Q: What surface of the target does this minibinder cover?

A: The target is a YCII-related domain protein from Pacificibacter. The binder covers a mostly helical patch, with a little strand and loop, where hydrophobic side chains lie among charged ones.

Q: Here are the sequences.

Target: MSIIPADQNLFYVDIEYKVALDQVAPYLEAHLAFVDEGYARGFFLASGPKVPRSGGSILATAPERGLLEEFLARDPFVTHGLITLILTEFTPRRTVAGL

Starting binder: SPERRLEEAIRRFQEILSRLQRQVEALEFDIDLTAQNAPNSPEARRELERLRRELKPLARRVLAELRREMAKVPEAAGEARHFAAHLERIIGS

This is the structural model for those sequences.
């Protein structure tokens, strides 16, 4: 099974913290559960802290942009106003084998 | 059926992997948070040193469990490749 379903675009989710980490800490557990759900639903392909650690990055795929946006809006970091999130969509016209 | 049993094993492995990832992420986040406060607080500096000392032993315990689980489900072990490498970097630092 290919990692990216046919005719699905890729998305880069660029996340920056807007607030000090002590304001983020209470929501970390819920956020990590949300991230697990993103993988379980097949949206998230890779994720982790940025270098330097000003926020995070997620590589995602979805059948439609709106479906992913709707899911991302449920992130506790989003619902509590803790991050800036920029979503960039692109068509994977060229990939390595297996993607 | 063997196919269903493999699917169940892969799903259990993925759940374990997620749990192990969350343990390490939580400590790394606590380190980042405490580090923000360390310049202004001798208490925070001491706590930061304590937390940093905990990271390597945690990484060792998590890697040991991860390797045991990878051996049980070789078909899914590749999913843990980057996380295992991260743990090894922590241990060797």
């Amino acid at each position: 099974m290919s990692i990216i379903p046919a005719d699905q675009n890729l998305f880069y989710v660029d996340i920056e913290y807007k607030v000090a980490l002590d304001q983020v800490a209470p929501y970390l557990e819920a956020h990590l559960a949300f991230v697990d759900e993103g993988y379980a639903r097949g949206f998230f392909l890779a994720s982790g802290p940025k270098v330097p650690r000003s926020g995070g990055s997620i590589l995602a795929t979805a059948p439609e942009r709106g479906l992913l946006e709707e899911f991302l809006a449920r992130d506790p970091f989003v619902t509590h106003g803790l991050i800036t999130l920029i979503l960039t969509e692109f068509t994977p016209r060229r990939t390595v084998a297996g993607l | 059926s063997p196919e269903r049993r493999l699917e169940e094993a892969i799903r259990r492995f993925q759940e374990i992997l997620s749990r192990l990832q969350r343990q390490v992420e939580a400590l790394e986040f606590d380190i980042d948070l405490t580090a923000q406060n360390a310049p202004n607080s001798p208490e925070a500096r001491r706590e930061l040193e304590r937390l940093r000392r905990e990271l390597k032993p945690l990484a060792r315990r998590v890697l040991a469990e991860l390797r045991r689980e990878m051996a049980k489900v070789p078909e899914a072990a590749g999913e843990a490749r980057h996380f295992a490498a991260h743990l090894e970097r922590i241990i060797g630092s």

How do they meet?

A: Through the binder's first helix. Binder R22 and E25 lie against target L32, and R22 forms a salt bridge with target D36. Binder F29 covers target L21, V24, A25 and L28. Binder D32 pairs with target R53, L33 touches target L21 and D22, and Q36 hydrogen-bonds to the backbone of target L21. All structures and binding effects here are computed, not measured. Each step mutates the reference, meaning the best binder so far.

Q: Does E to H at position 28, with F to P at position 29, strengthen or weaken the complex?

A: It is predicted to weaken it greatly. In the reference, E28 grazes target R53 and F29 covers the hydrophobic patch. The variant cannot be placed reliably. Proline removes the aromatic ring and probably distorts the helix too.

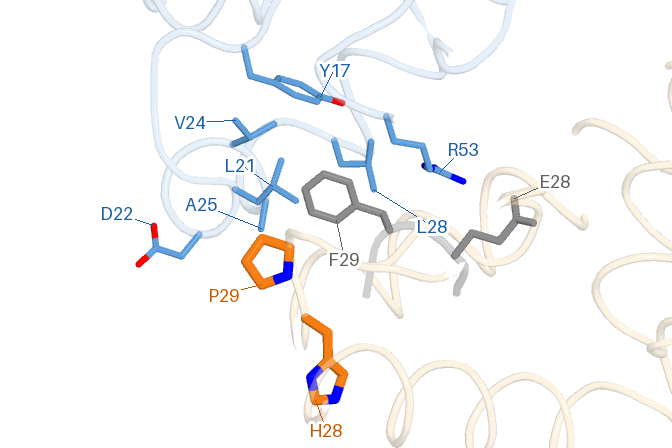
E to H at position 28 and F to P at position 29, overlaid on the reference pose near target L28 and R53, with old side chains gray, new ones orange and target residues blue. Only one of the repeated predictions is pictured each time, with dashes for its possible hydrogen bonds; the discussion ignores those that don't recur across predictions.

Q: I need a binder at least as good as the reference. Does D to Y at position 32, with L to W at position 33, clear that bar?

A: No, its predicted binding falls short. Tyrosine cannot keep the salt bridge to target R53, and tryptophan may crowd target L21 and D22, though there is no dependable pose to confirm it.

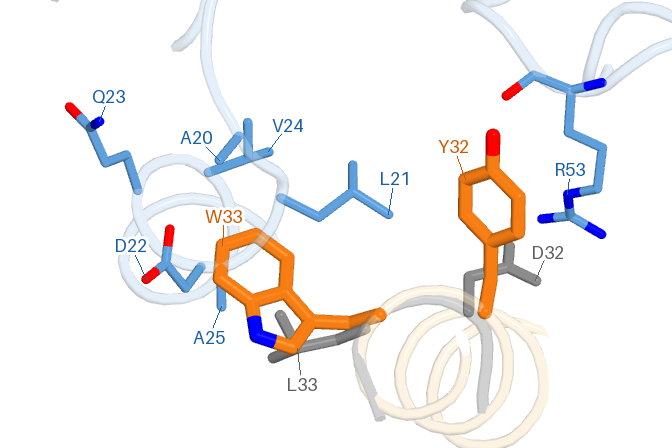
D to Y at position 32 and L to W at position 33, overlaid on the reference pose near target L21, D22 and R53.

Q: Does D to W at position 32, with L to A at position 33, improve binding?

A: Yes, in the prediction, and this becomes the reference. W32 gives up the salt bridge but rests against target Y17, L21, R53 and S54. The smaller A33 keeps target L21 and loses target D22. The broad ring may compensate for those losses, but this step cannot credit either mutation alone.

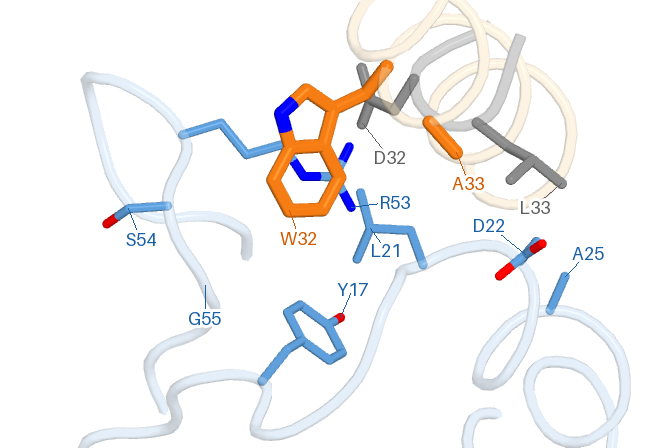
D to W at position 32 and L to A at position 33, beside target Y17, L21, D22 and R53.

Q: Is the complex stronger or weaker with E to R at position 28 and F to Q at position 29?

A: Much weaker, as modelled, with no clear binding arrangement. Polar glutamine probably suits target V24, A25 and L28 less well than phenylalanine does, and arginine brings a like charge near target R53.

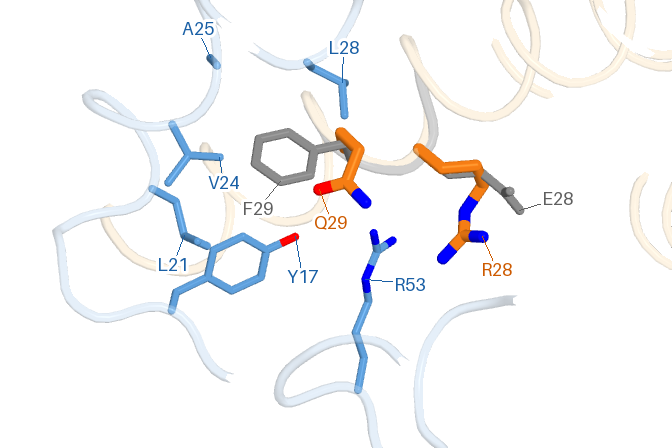
E to R at position 28 and F to Q at position 29, overlaid on the reference pose near target V24, L28 and R53.

Q: Does R to I at position 22, with W to R at position 32, at least match the reference?

A: No, it is predicted to fall far short, and its placement is uncertain. Isoleucine cannot form the salt bridge to target D36, while the new arginine replaces a well-packed ring and may repel target R53.

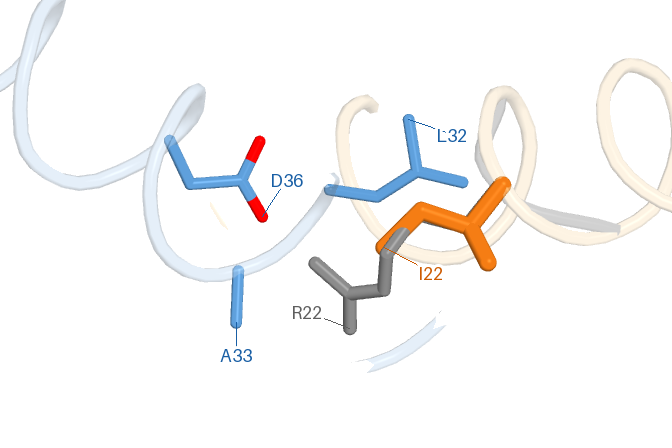
R to I at position 22, overlaid on the reference pose near target L32 and D36.

Q: Is binding improved by R to K at position 22 with W to Y at position 32?

A: No, predicted binding is far worse. Lysine keeps the charge that faces target D36, and tyrosine keeps a ring where tryptophan meets target Y17 and L21, yet no trustworthy pose emerges. The contacts do not explain so large a loss.

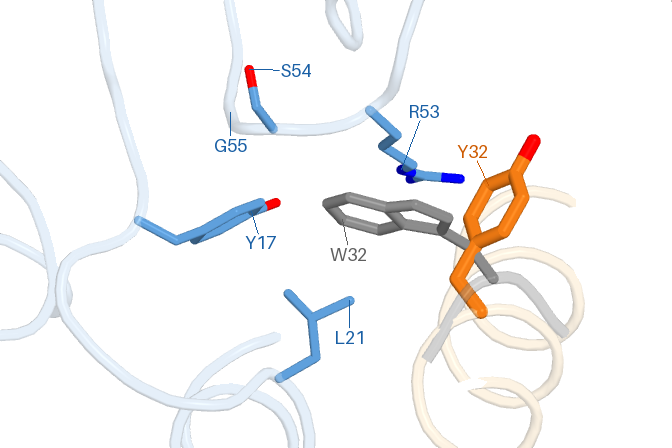
W to Y at position 32, beside target Y17, L21 and R53.

Q: Does R to A at position 81 strengthen or weaken the complex?

A: It does neither in the prediction, so the reference keeps R81. This position is on the binder's third helix, where neither side chain makes lasting contact with the target.

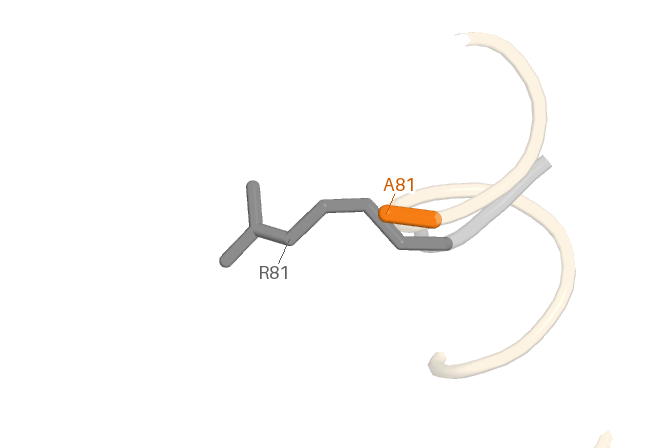
R to A at position 81, with no target residue close enough to draw.

Q: Does E to R at position 28, with F to H at position 29, meet the reference's standard?

A: No, computed binding falls far below it, without a settled pose. Histidine is a ring, but smaller and more polar than the one covering target V24, A25 and L28. Arginine near target R53 may add to the cost.

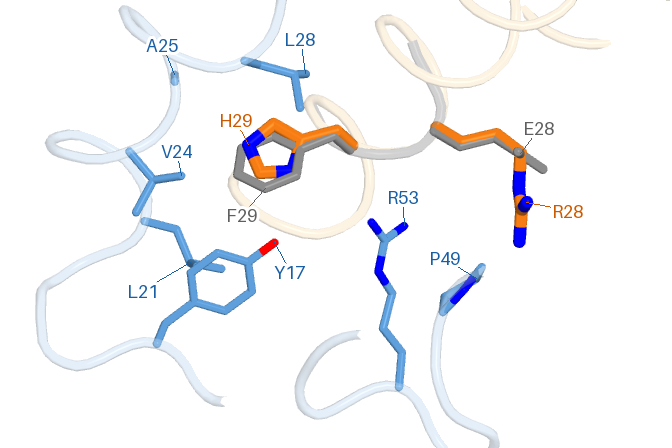
E to R at position 28 and F to H at position 29, overlaid on the reference pose near target V24, L28 and R53.

Q: Does A to I at position 26, with F to I at position 29, improve binding?

A: No, it is expected to make binding much worse. Binder A26 only brushes target L28, whereas F29 sits against it, and the variant's contacts are uncertain. Isoleucine is hydrophobic, but branching close to the backbone may suit both the helix and this surface poorly.

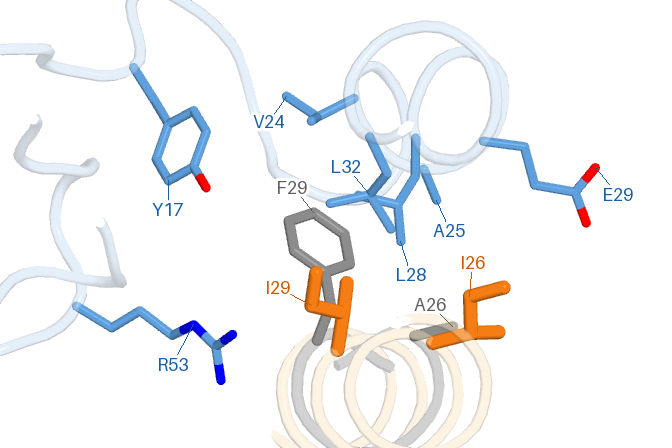
A to I at position 26 and F to I at position 29, beside target V24, A25 and L28.

Q: Does E to Q at position 25 make the complex stronger or weaker?

A: Far weaker, by prediction, with no reliable placement. Binder E25 lies against target L32, and glutamine is nearly the same size. The lost charge may matter, but that contact does not show why.

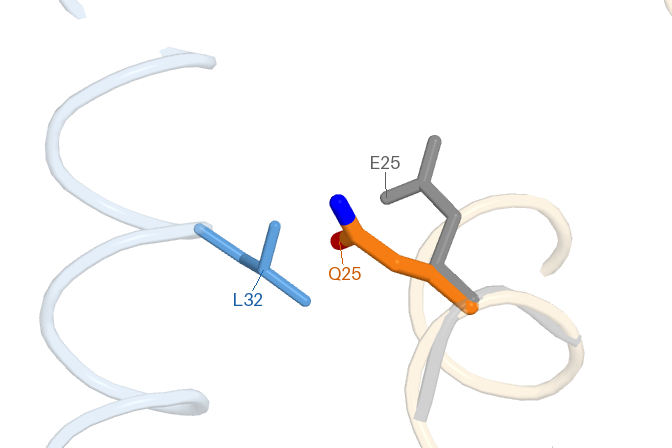
E to Q at position 25, overlaid on the reference pose near target L32.

Q: Does F to P at position 29, alone, clear the bar set by the reference?

A: No, its modelled binding falls far short, and no convincing pose appears. Proline needs no second mutation to do harm, plausibly because it both removes the ring from the hydrophobic patch and breaks a helical hydrogen bond.

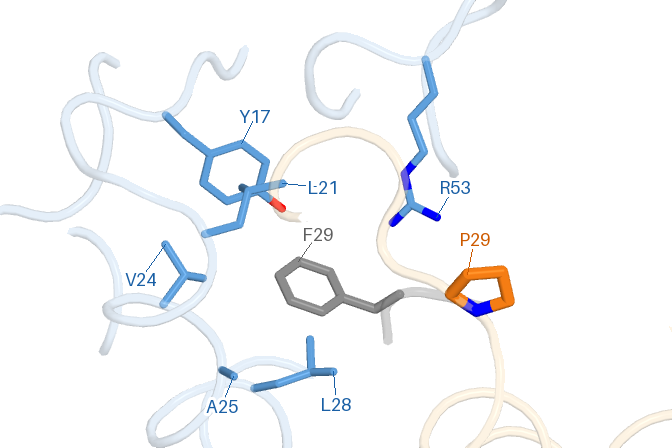
F to P at position 29, overlaid on the reference pose near target V24, A25 and L28.

Q: Does F to A at position 29 improve binding?

A: No, predicted binding is far worse and the pose is unresolved. Alanine suits helices, so this points to the lost packing against target V24, A25 and L28 as costly in itself.

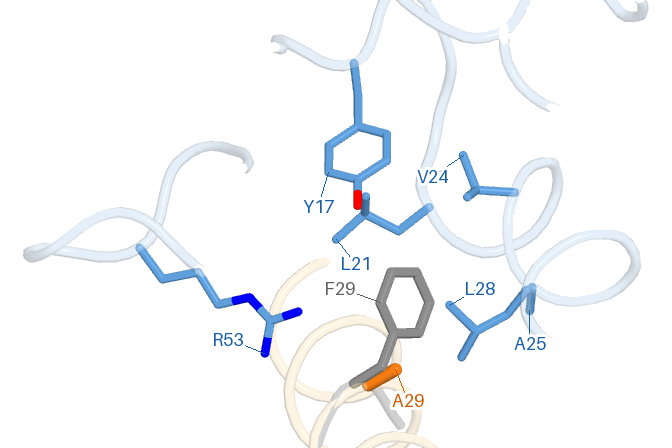
F to A at position 29, overlaid on the reference pose near target V24, A25 and L28.

Q: Does A to M at position 26 strengthen or weaken the complex?

A: It strengthens the modelled complex, and M26 joins W32 and A33 in the reference. Where alanine hardly reaches target L28, methionine lies against target L28 and E29. Its long, flexible side chain appears to extend the packing one helical turn from binder F29.

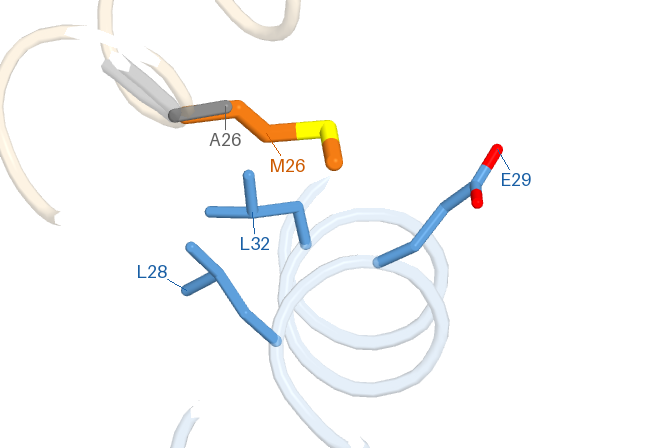
A to M at position 26, beside target L28, E29 and L32.

Q: Is W to Q at position 32 at least as good as this reference?

A: No, it falls short in the prediction. Glutamine still touches target L21 and R53 and hydrogen-bonds to the latter, while binder Q36 gains a bond to the backbone of target L21. Those bonds apparently do not repay the lost contact with target Y17 and S54.

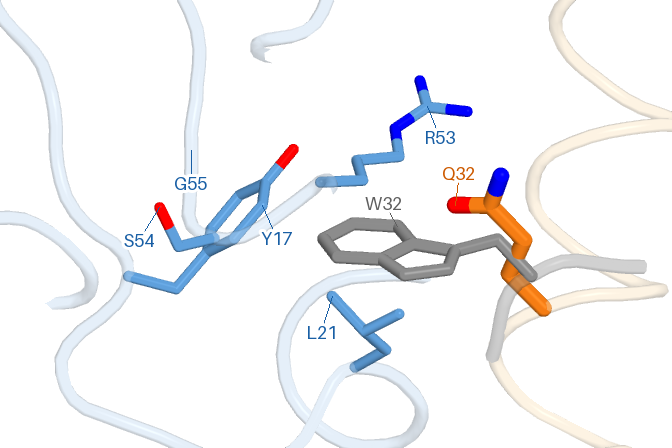
W to Q at position 32, beside target Y17, L21, R53 and S54.

Q: Does R to K at position 22, with W to I at position 32, improve binding?

A: No, computed binding is much worse, with no dependable pose. Lysine may reach target D36 less well than arginine, and isoleucine lacks the flat face that spans target Y17 to S54. Their effects cannot be separated here.

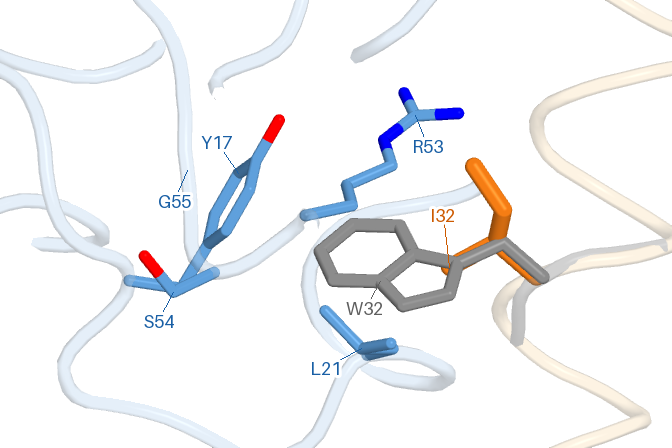
W to I at position 32, overlaid on the reference pose near target Y17, L21 and R53.

Q: Is the complex strengthened or weakened by E to V at position 25 with F to V at position 29?

A: Greatly weakened, as predicted, and the new contacts are unclear. Short, branched valines probably replace neither the glutamate along target L32 nor the ring across target L21, V24, A25 and L28.

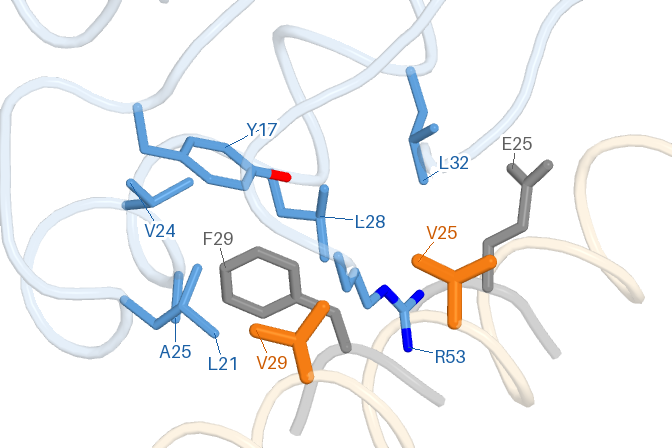
E to V at position 25 and F to V at position 29, beside target V24, L28 and L32.

Q: Does R to Q at position 22, with E to A at position 25, measure up to the reference?

A: No, its predicted binding is weaker. Q22 keeps target L32 but trades the salt bridge with target D36 for a hydrogen bond. Binder A25 only skims target L28 and L32, and M26 loses target E29. The shorter side chains seem to loosen this end of the interface.

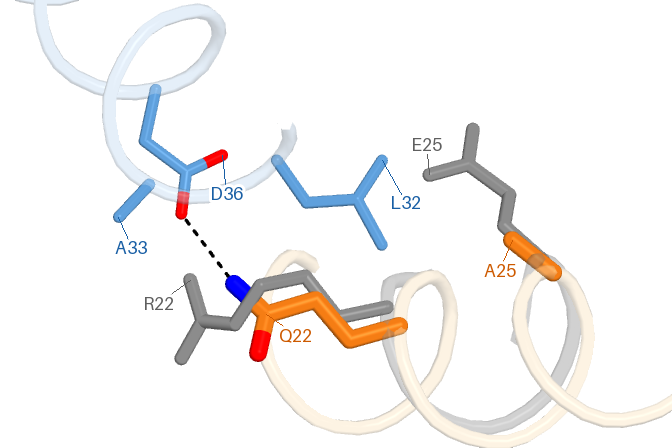
R to Q at position 22 and E to A at position 25, beside target L32 and D36.

Q: Does W to D at position 32, with N to K at position 37, improve binding?

A: Yes, it is predicted to, and both mutations enter the reference. D32 gives up the ring's broad contact but restores the salt bridge to target R53. K37 reaches target D22, where asparagine has no steady partner. Binder M26 also gains target L32, F29 gains target R53, and Q36 bonds to the backbone of target L21. Complementary charges may explain the gain, though neither mutation is isolated.

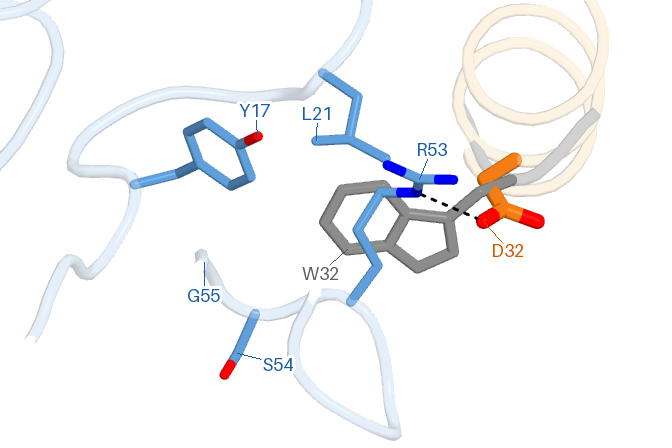
W to D at position 32, beside target Y17, L21 and R53.

Q: Does D to Y at position 32 strengthen or weaken this complex?

A: It weakens it in the prediction, so D32 stays. Tyrosine touches target L21 and R53 and bonds to the latter's backbone, but the salt bridge goes. Binder F29 exchanges target R53 for target Y17, and Q36 loses its backbone bond. Here the charge pair seems worth more than the ring.

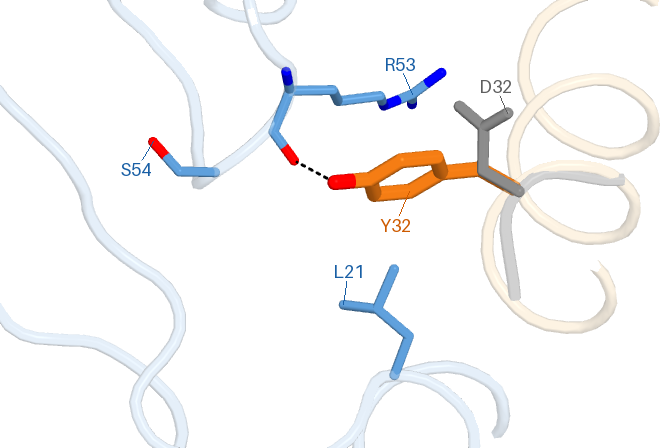
D to Y at position 32, beside target L21, R53 and S54.

Q: Which design is best overall?

A: The one with A to M at position 26, L to A at position 33 and N to K at position 37. Its predicted binding is far better than the start's, and its interface is confidently modelled.

Its sequence is: SPERRLEEAIRRFQEILSRLQRQVEMLEFDIDATAQKAPNSPEARRELERLRRELKPLARRVLAELRREMAKVPEAAGEARHFAAHLERIIGS

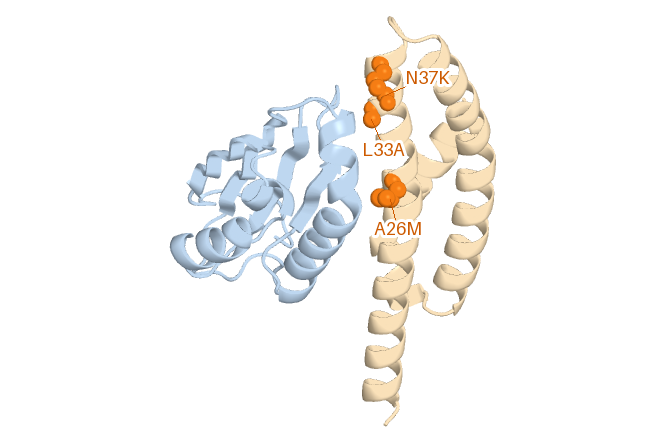
The whole final complex, with the target pale blue, the binder pale orange and side chains that differ from the start as orange spheres.

Q: What does this target want from a binder?

A: The predictions favor a helix with a hydrophobic centre and polar flanks. At the centre, binder F29 covers target L21, V24, A25 and L28, flexible M26 reaches target L28, E29 and L32, and small A33 meets target L21.

On one flank they favor binder R22 paired with target D36, which also accepts a hydrogen bond from binder S18, and E25 against target L32. On the other they favor binder D32 paired with target R53, K37 beside target D22, and Q36 bonded to the target backbone. Binder position 32 must be judged with its neighbours: tryptophan outranks glutamine alongside N37, and aspartate outranks tyrosine alongside K37.

They disfavor replacing binder F29, putting proline there, or swapping E25 even for glutamine. Every variant lacking binder R22 also fares worse, although each carries a second mutation.